Variants of a minibinder against a HAD-IB family hydrolase

The starting design is a 65-residue minibinder that lays its strands against a HAD-IB family hydrolase from Actinomycetes, with the beginning of its first helix reaching a target loop. All structures here are predicted, and every outcome is computed from their interfaces rather than measured.

Target sequence: MESSTAAFFDVDETLITVKSMFRFLRHYWRAVGRPEAEFDTAWQYFQQLPSQGVPRSEANRRFYAQFAGDRVAELARYGEQWFAAEQAEPGFWHPQGLPALRRHQQAGHLTVLVSGSFPPCLDPIARHLGVDAVLCSRPETAEGRYTGELLTPMIGAAKGQAARAFMAAHGLDPARCHAYGDHPSDLPLLEQVGHPTAVGSDPVLTAHADSHHWAHLAA

Starting design: MTEEEIRRLIKKQLRKLGLTSDDFYWFYFRNRAVVVYRDGDTDRVFVFKYNEDTGEFEYVKSYPL

Co-folded model of the target and the binder:
Amino acid sequence: MESSTAAFFDVDETLITVKSMFRFLRHYWRAVGRPEAEFDTAWQYFQQLPSQGVPRSEANRRFYAQFAGDRVAELARYGEQWFAAEQAEPGFWHPQGLPALRRHQQAGHLTVLVSGSFPPCLDPIARHLGVDAVLCSRPETAEGRYTGELLTPMIGAAKGQAARAFMAAHGLDPARCHAYGDHPSDLPLLEQVGHPTAVGSDPVLTAHADSHHWAHLAA
Amino acid sequence: MTEEEIRRLIKKQLRKLGLTSDDFYWFYFRNRAVVVYRDGDTDRVFVFKYNEDTGEFEYVKSYPL
């Protein structure tokens, strides 16, 4: 049977070794002349949110509010610059995740990114990797500018729902599909497929993968 | 097409179906928009196909998620 199959990949800390949104934010603010102290303040603010009980989906929404009024085309150009700069540094690509993606591509599988990041970060990555689709946070735009709103953060349950919708819409059998993620928030995605793989060393995800006999790319 | 244009075309199709909420997300692949529409109790998937001759989306199918 020549049924199509798909491999779904989280991006940050699964296909790349960094958190794309924050690395992009720093690059963008630097490029437009904002002081480094402003980035440091924003970084500290977002790093504290888990300890304050803020869900990851709400943190994602707050992150994109920072772009209210910014031009979509401008962020896209800075995203291209950011990606070029990141590729100039050693260790950008995840040493376990990237080969896994390439193996699926060699096998003729559809490859799909599933990420809480957004197009300025993900478009250059997706183009470089040659993936087939991107399921991501898509902040609202109007008249060529970001509004600052995001109705559906691509975090947690939304990742699972998006992958399930993708598989159904394209006639894919979930039992034959694959998914890769590095964090317990990826569990809703990983649970949608017959071949889930945990990436990295998160202790909660590792314990879950062990108890469910999931594949694991640890190092 | 821009994401703004795709979203506008999706909303046009949803309004034709009597659906006016903005609480949905979508992805576009192989000339089809796949829309996950949130309707309180159950989510529903709508699939629309882009018609290059009319510049509009056309309903293909829908199903519960």

The binder's first strand supplies a run of aromatic side chains. Tyr25 rests on target Thr152, Met154 and Ala162, Trp26 lies against target Arg138, and Phe27 meets target Leu135, Ala165 and Phe166. Binder Phe29 sits among target Leu110, Asp132, Ala133, Phe166 and His170. Binder Val34, Arg38, Tyr63 and Leu65 line the target helix from Gln161 to Ala169. From the binder's own helix, Glu3 forms a salt bridge with target Arg138, and Glu4 hydrogen-bonds to the loop backbone at target Glu143 and Gly144. Every mutation below is in the binder, and each variant is compared with the running best.

The first variant, Glu3→Asp, is favored by the calculation and becomes the running best. Aspartate is one methylene shorter but keeps both the contact and the salt bridge with target Arg138, while binder Phe27 gains a contact with target Ala162. The shorter tether may let the binder settle a little differently, though the contacts at position 3 do not explain the gain.

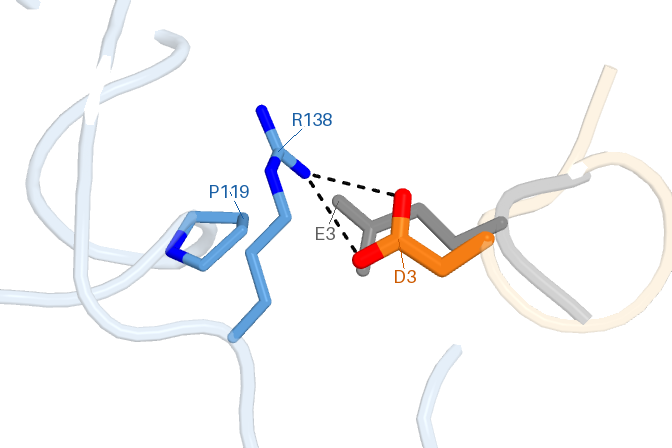
Glu3→Asp near target Pro119 and Arg138, with the old side chain gray, the new one orange and the target's residues blue. The close-ups each come from a single predicted structure, whose polar contacts are dashed; the discussion ignores those that don't recur across predictions.

Leu65→Phe leaves computed binding about where it was, so leucine stays. At the binder's C terminus, the ring covers the same target residues as leucine: Gln161, Arg164 and Ala165. The extra bulk finds no new partner, and binder Phe27, Phe29 and Tyr63 each give up some contact.

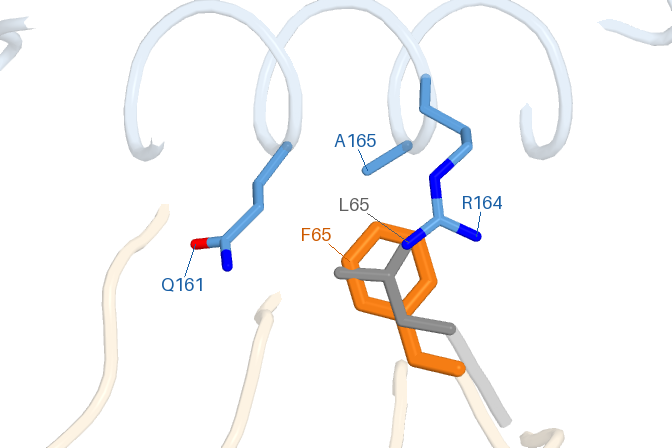
Leu65→Phe beside target Gln161, Arg164 and Ala165.

Val47→Met + Lys61→Ile comes out behind in the prediction and is dropped. On the third strand, methionine rests against target Ala169, which valine only grazes. On the fourth, isoleucine loses lysine's slight contact with target Ala168 and Ala169. The losses elsewhere match those of the neutral Leu65→Phe, so the contacts give no clear cause, and neither mutation can be singled out.

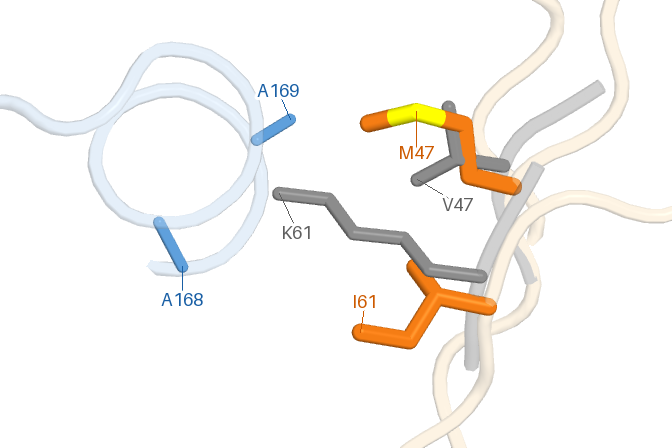
Val47→Met + Lys61→Ile with target Ala168 and Ala169.

For Glu4→Asn + Tyr25→Phe, the predicted effect is negative, and neither is kept. The shorter, uncharged asparagine loses the hydrogen bonds to the backbone of target Glu143 and Gly144 and merely brushes Thr141. Phenylalanine retains tyrosine's packing and adds target Gln161, but the hydrogen bond to the backbone of target Ala162 is gone. Either polar loss could matter, and a hydrogen bond gained between binder Arg38 and target Gln161 apparently does not compensate.

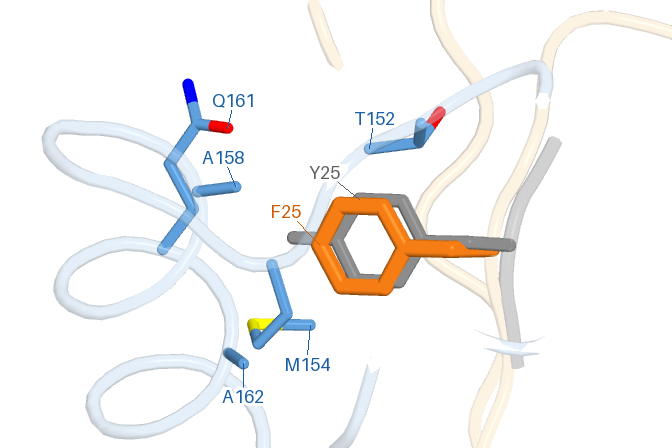
Tyr25→Phe among target Thr152, Met154, Ala158, Gln161 and Ala162.

Lys61→Glu makes no appreciable difference to the prediction, and lysine is retained. Glutamate loses the glancing contact with target Ala168 and Ala169. That a charge reversal is tolerated suggests this fourth-strand position contributes little in the current pose.

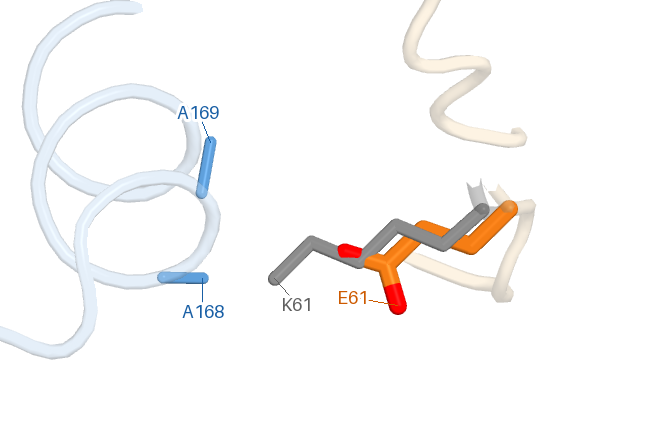
Lys61→Glu near target Ala168 and Ala169.

With Glu4→Asp + Trp26→Phe, computed binding goes down, and the running best stands. Aspartate keeps the charge but hydrogen-bonds to target Thr141 instead of the backbone of Glu143 and Gly144, probably for lack of reach. The smaller ring at binder position 26 hardly meets target Arg138, whereas tryptophan offers the broad aromatic face that suits an arginine. Both variants that shorten Glu4 fall behind, but each carries another mutation, so its role is not isolated.

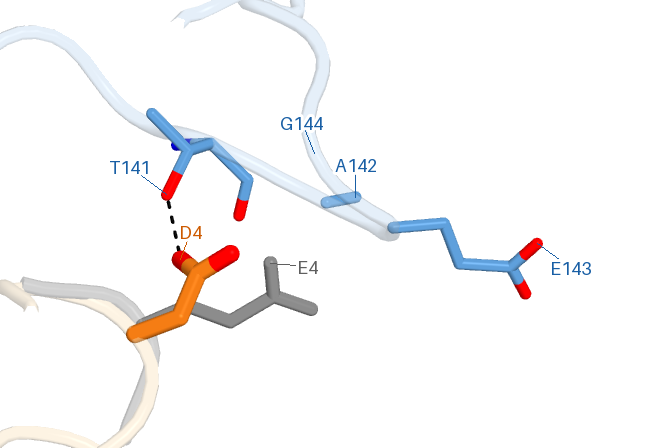
Glu4→Asp beside target Thr141, Ala142, Glu143 and Gly144.

Phe29→Tyr comes out level in the prediction and is not adopted. This first-strand ring still sits against target Asp132, Ala133, Phe166 and His170, though it loses Leu110. The site mixes polar and nonpolar residues, which may be why a hydroxyl is accepted without benefit.

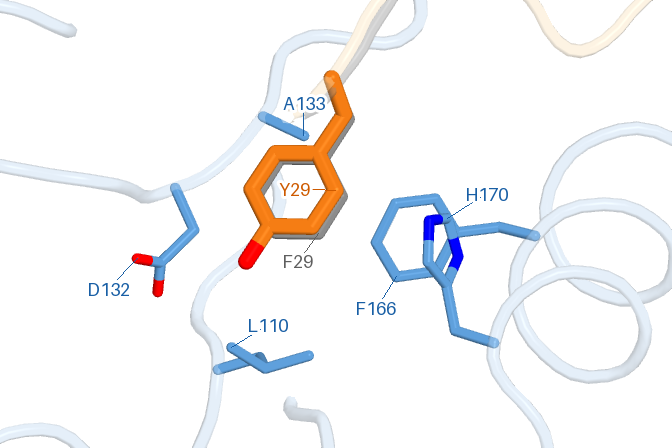
Phe29→Tyr among target Leu110, Asp132, Ala133, Phe166 and His170.

The calculation is indifferent to Arg38→Lys, so arginine remains. In the running best, this second-strand arginine only skims target Thr152 and Gln161. Lysine keeps the positive charge and makes a hydrogen bond to Gln161, but such a bond between flexible side chains may be worth little when water can serve as well.

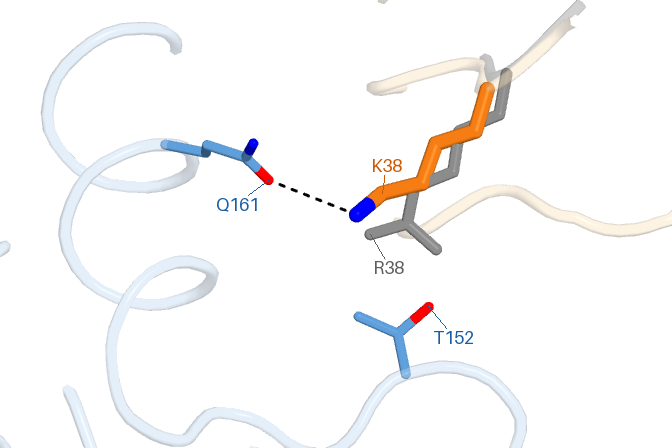
Arg38→Lys with target Thr152 and Gln161.

Tyr63→Gln is expected to help, and it joins Asp3 in the running best. Locally, contacts are lost: the fourth-strand tyrosine lies on target Ala168 and hydrogen-bonds to the backbone of Ala165 and Ala169, while glutamine scarcely reaches Ala168. Elsewhere the interface rearranges. Binder Tyr25 gains a hydrogen bond to the backbone of target Cys136, binder Arg38 bonds to target Gln161, and binder Lys61 settles on target Ala169. Binder Tyr25 and Phe27 lose their packing against target Ala162, and binder Phe29 leaves target Leu110. Removing the bulky ring plausibly lets the sheet seat more favorably, so a residue's own contacts can be a poor guide to its worth.

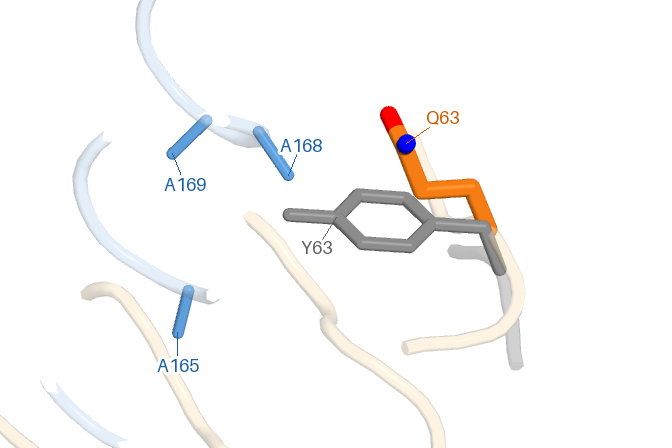
Tyr63→Gln beside target Ala165, Ala168 and Ala169.

Tyr28→Thr + Asp43→Thr comes out ahead in the prediction, and both mutations are carried forward. On the first strand, Tyr28 has no consistent target partner, and its replacement just brushes target Ala133. On the third, Thr43 trades aspartate's hydrogen bond to target Gln161 for a faint touch. Meanwhile binder Tyr25 adds packing against target Cys136, and binder Phe29 exchanges target Ala133 for Leu110. Threonine is β-branched and well suited to strands, so the benefit may come indirectly through the sheet, but it cannot be assigned to either mutation alone.

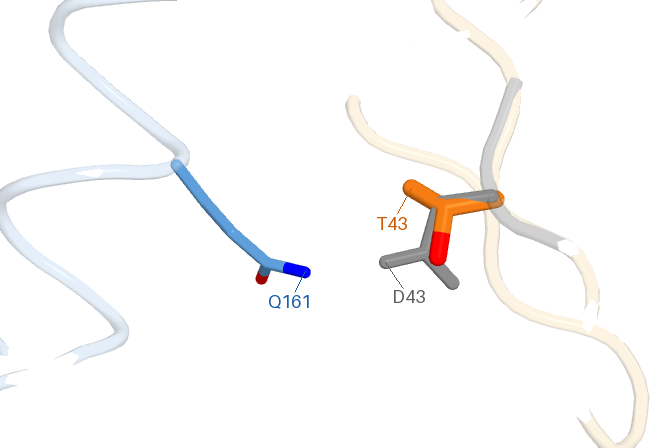
Asp43→Thr near target Gln161.

Arg30→Asn has an essentially neutral predicted effect and is set aside. The arginine, in a binder loop, forms a salt bridge with target Glu2, and asparagine makes no lasting contact. That ion pair seems to add little, perhaps because it involves a chain terminus, which is often mobile and solvated.

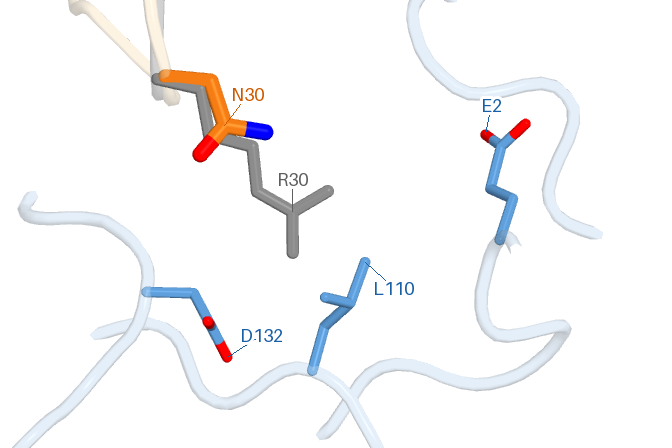
Arg30→Asn with target Glu2, Leu110 and Asp132.

Phe27→Leu is disfavored by the calculation, so phenylalanine stays. Leucine still touches target Leu135 and Phe166 but no longer reaches Ala165. Nearby, binder Tyr25 loses both its hydrogen bond and its packing at target Cys136 and engages Gln161 and Ala162 instead. As a single mutation, this pins the effect on position 27. The full ring probably fills the hydrophobic space between the target's strand and helix better, and helps hold the binder's first strand in place.

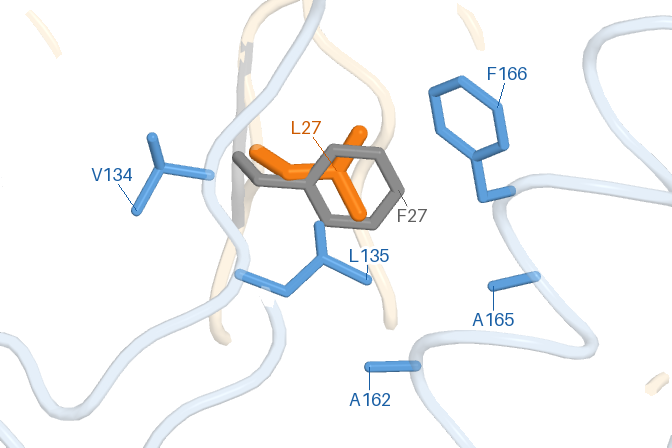
Phe27→Leu among target Val134, Leu135, Ala162, Ala165 and Phe166.

Trp26→Glu + Lys61→Trp sends computed binding sharply down and is discarded. Glutamate makes no stable contact with target Arg138 despite the complementary charge, so the tryptophan's packing is lost with nothing in return. The new tryptophan at binder position 61 does lie on target Ala168 and Ala169, but binder Tyr25 comes away from target Cys136, and binder Phe27 from target Ala165. Losing Trp26 is a plausible cause, consistent with the variant containing Trp26→Phe, although bulk at position 61 could also displace the sheet.

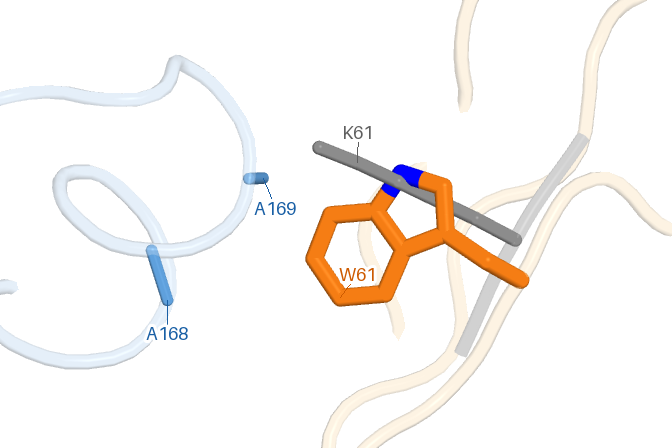
Lys61→Trp beside target Ala168 and Ala169.

With Phe29→His, the prediction is about unchanged, and the running best keeps phenylalanine. Histidine gives up target Glu2, Leu110 and Phe166, stays against Asp132 and His170, and adds a hydrogen bond to His170. The polar interaction may offset the lost packing, in keeping with this site's tolerance of tyrosine.

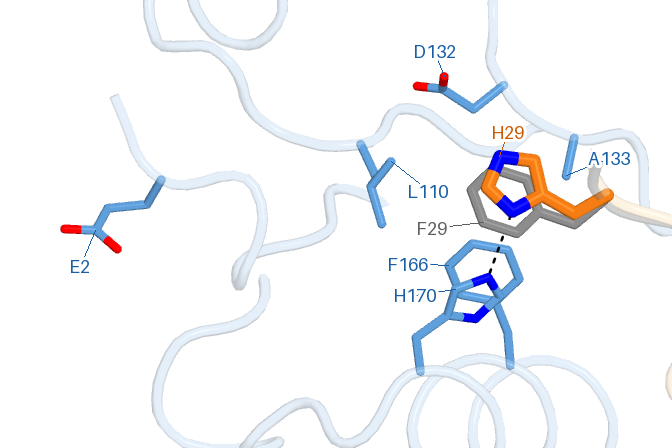
Phe29→His among target Glu2, Leu110, Asp132, Ala133, Phe166 and His170.

Thr43→Gln is expected neither to help nor to hurt, and threonine stays. Both side chains make only marginal contact with target Gln161. This suggests that the earlier gain from the threonine pair does not depend on β-branching at position 43.

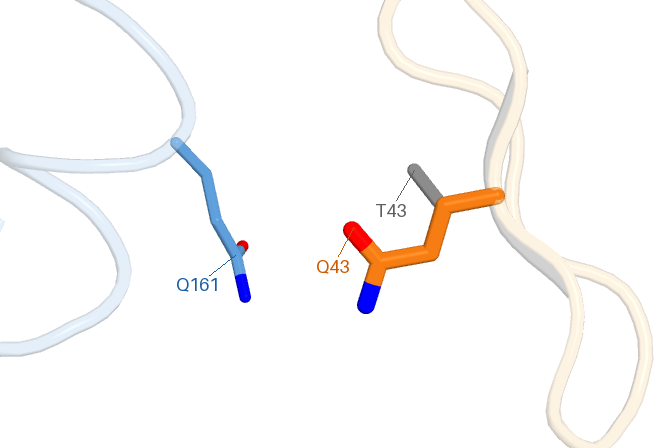
Thr43→Gln near target Gln161.

Arg30→Leu + Leu65→Asp is expected to hurt and is not kept. Leucine at position 30 loses the salt bridge to target Glu2, and aspartate at position 65 loses the packing against target Gln161, Arg164 and Ala165. Binder Tyr25 also loses its packing with target Cys136. Since the same salt bridge was dispensable in Arg30→Asn, position 65 is the likelier cause: a short carboxylate is a poor cover for an alanine and the aliphatic stems of its neighbors.

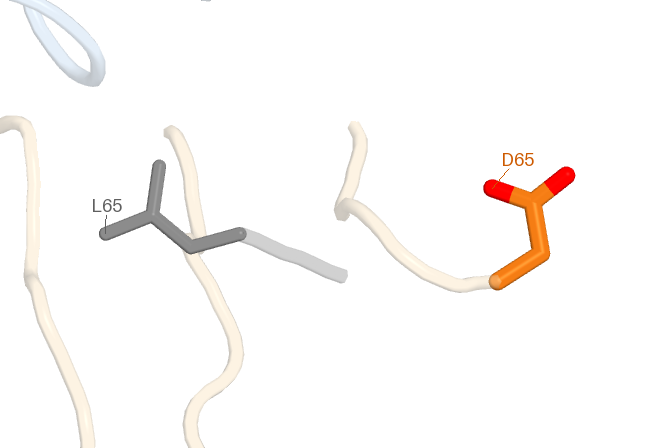
Leu65→Asp, with the old binder laid onto the new pose.

The best design overall carries Glu3→Asp + Tyr28→Thr + Asp43→Thr + Tyr63→Gln. It comes out far ahead of the start in the prediction, and its interface is modelled with confidence.

Final design: MTDEEIRRLIKKQLRKLGLTSDDFYWFTFRNRAVVVYRDGDTTRVFVFKYNEDTGEFEYVKSQPL

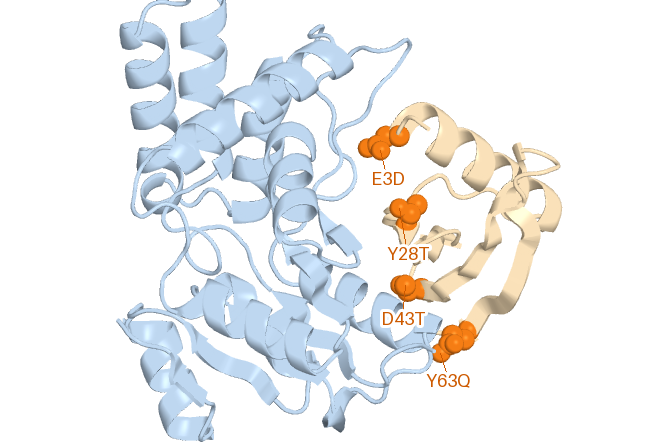
The whole final complex, with the target pale blue, the binder pale orange and the side chains that differ from the start as orange spheres.

Against this target, the predictions favor a binder whose first strand carries the interface with aromatic side chains. Position 27 prefers phenylalanine to leucine against target Leu135, Ala165 and Phe166. Tryptophan at 26 on target Arg138 and tyrosine at 25, bonding to the backbone of target Cys136, also appear preferred, though the evidence comes from paired mutations. Position 29 accepts phenylalanine, tyrosine or histidine.

Around that strand, the calculation favors aspartate at binder position 3 for target Arg138, and probably the longer glutamate at 4 for the loop backbone near target Glu143. Along the target helix, it favors a hydrophobic leucine or phenylalanine at binder position 65 and glutamine over tyrosine at 63. Threonines at 28 and 43 are favored as a pair, with glutamine equally acceptable at 43, while single swaps of the binder's basic residues at 30, 38 and 61 change little. The changes to avoid, on these predictions, are smaller side chains at 26 and 27 and, less certainly, a shorter one at 4, loss of the hydroxyl at 25 and an acid at 65.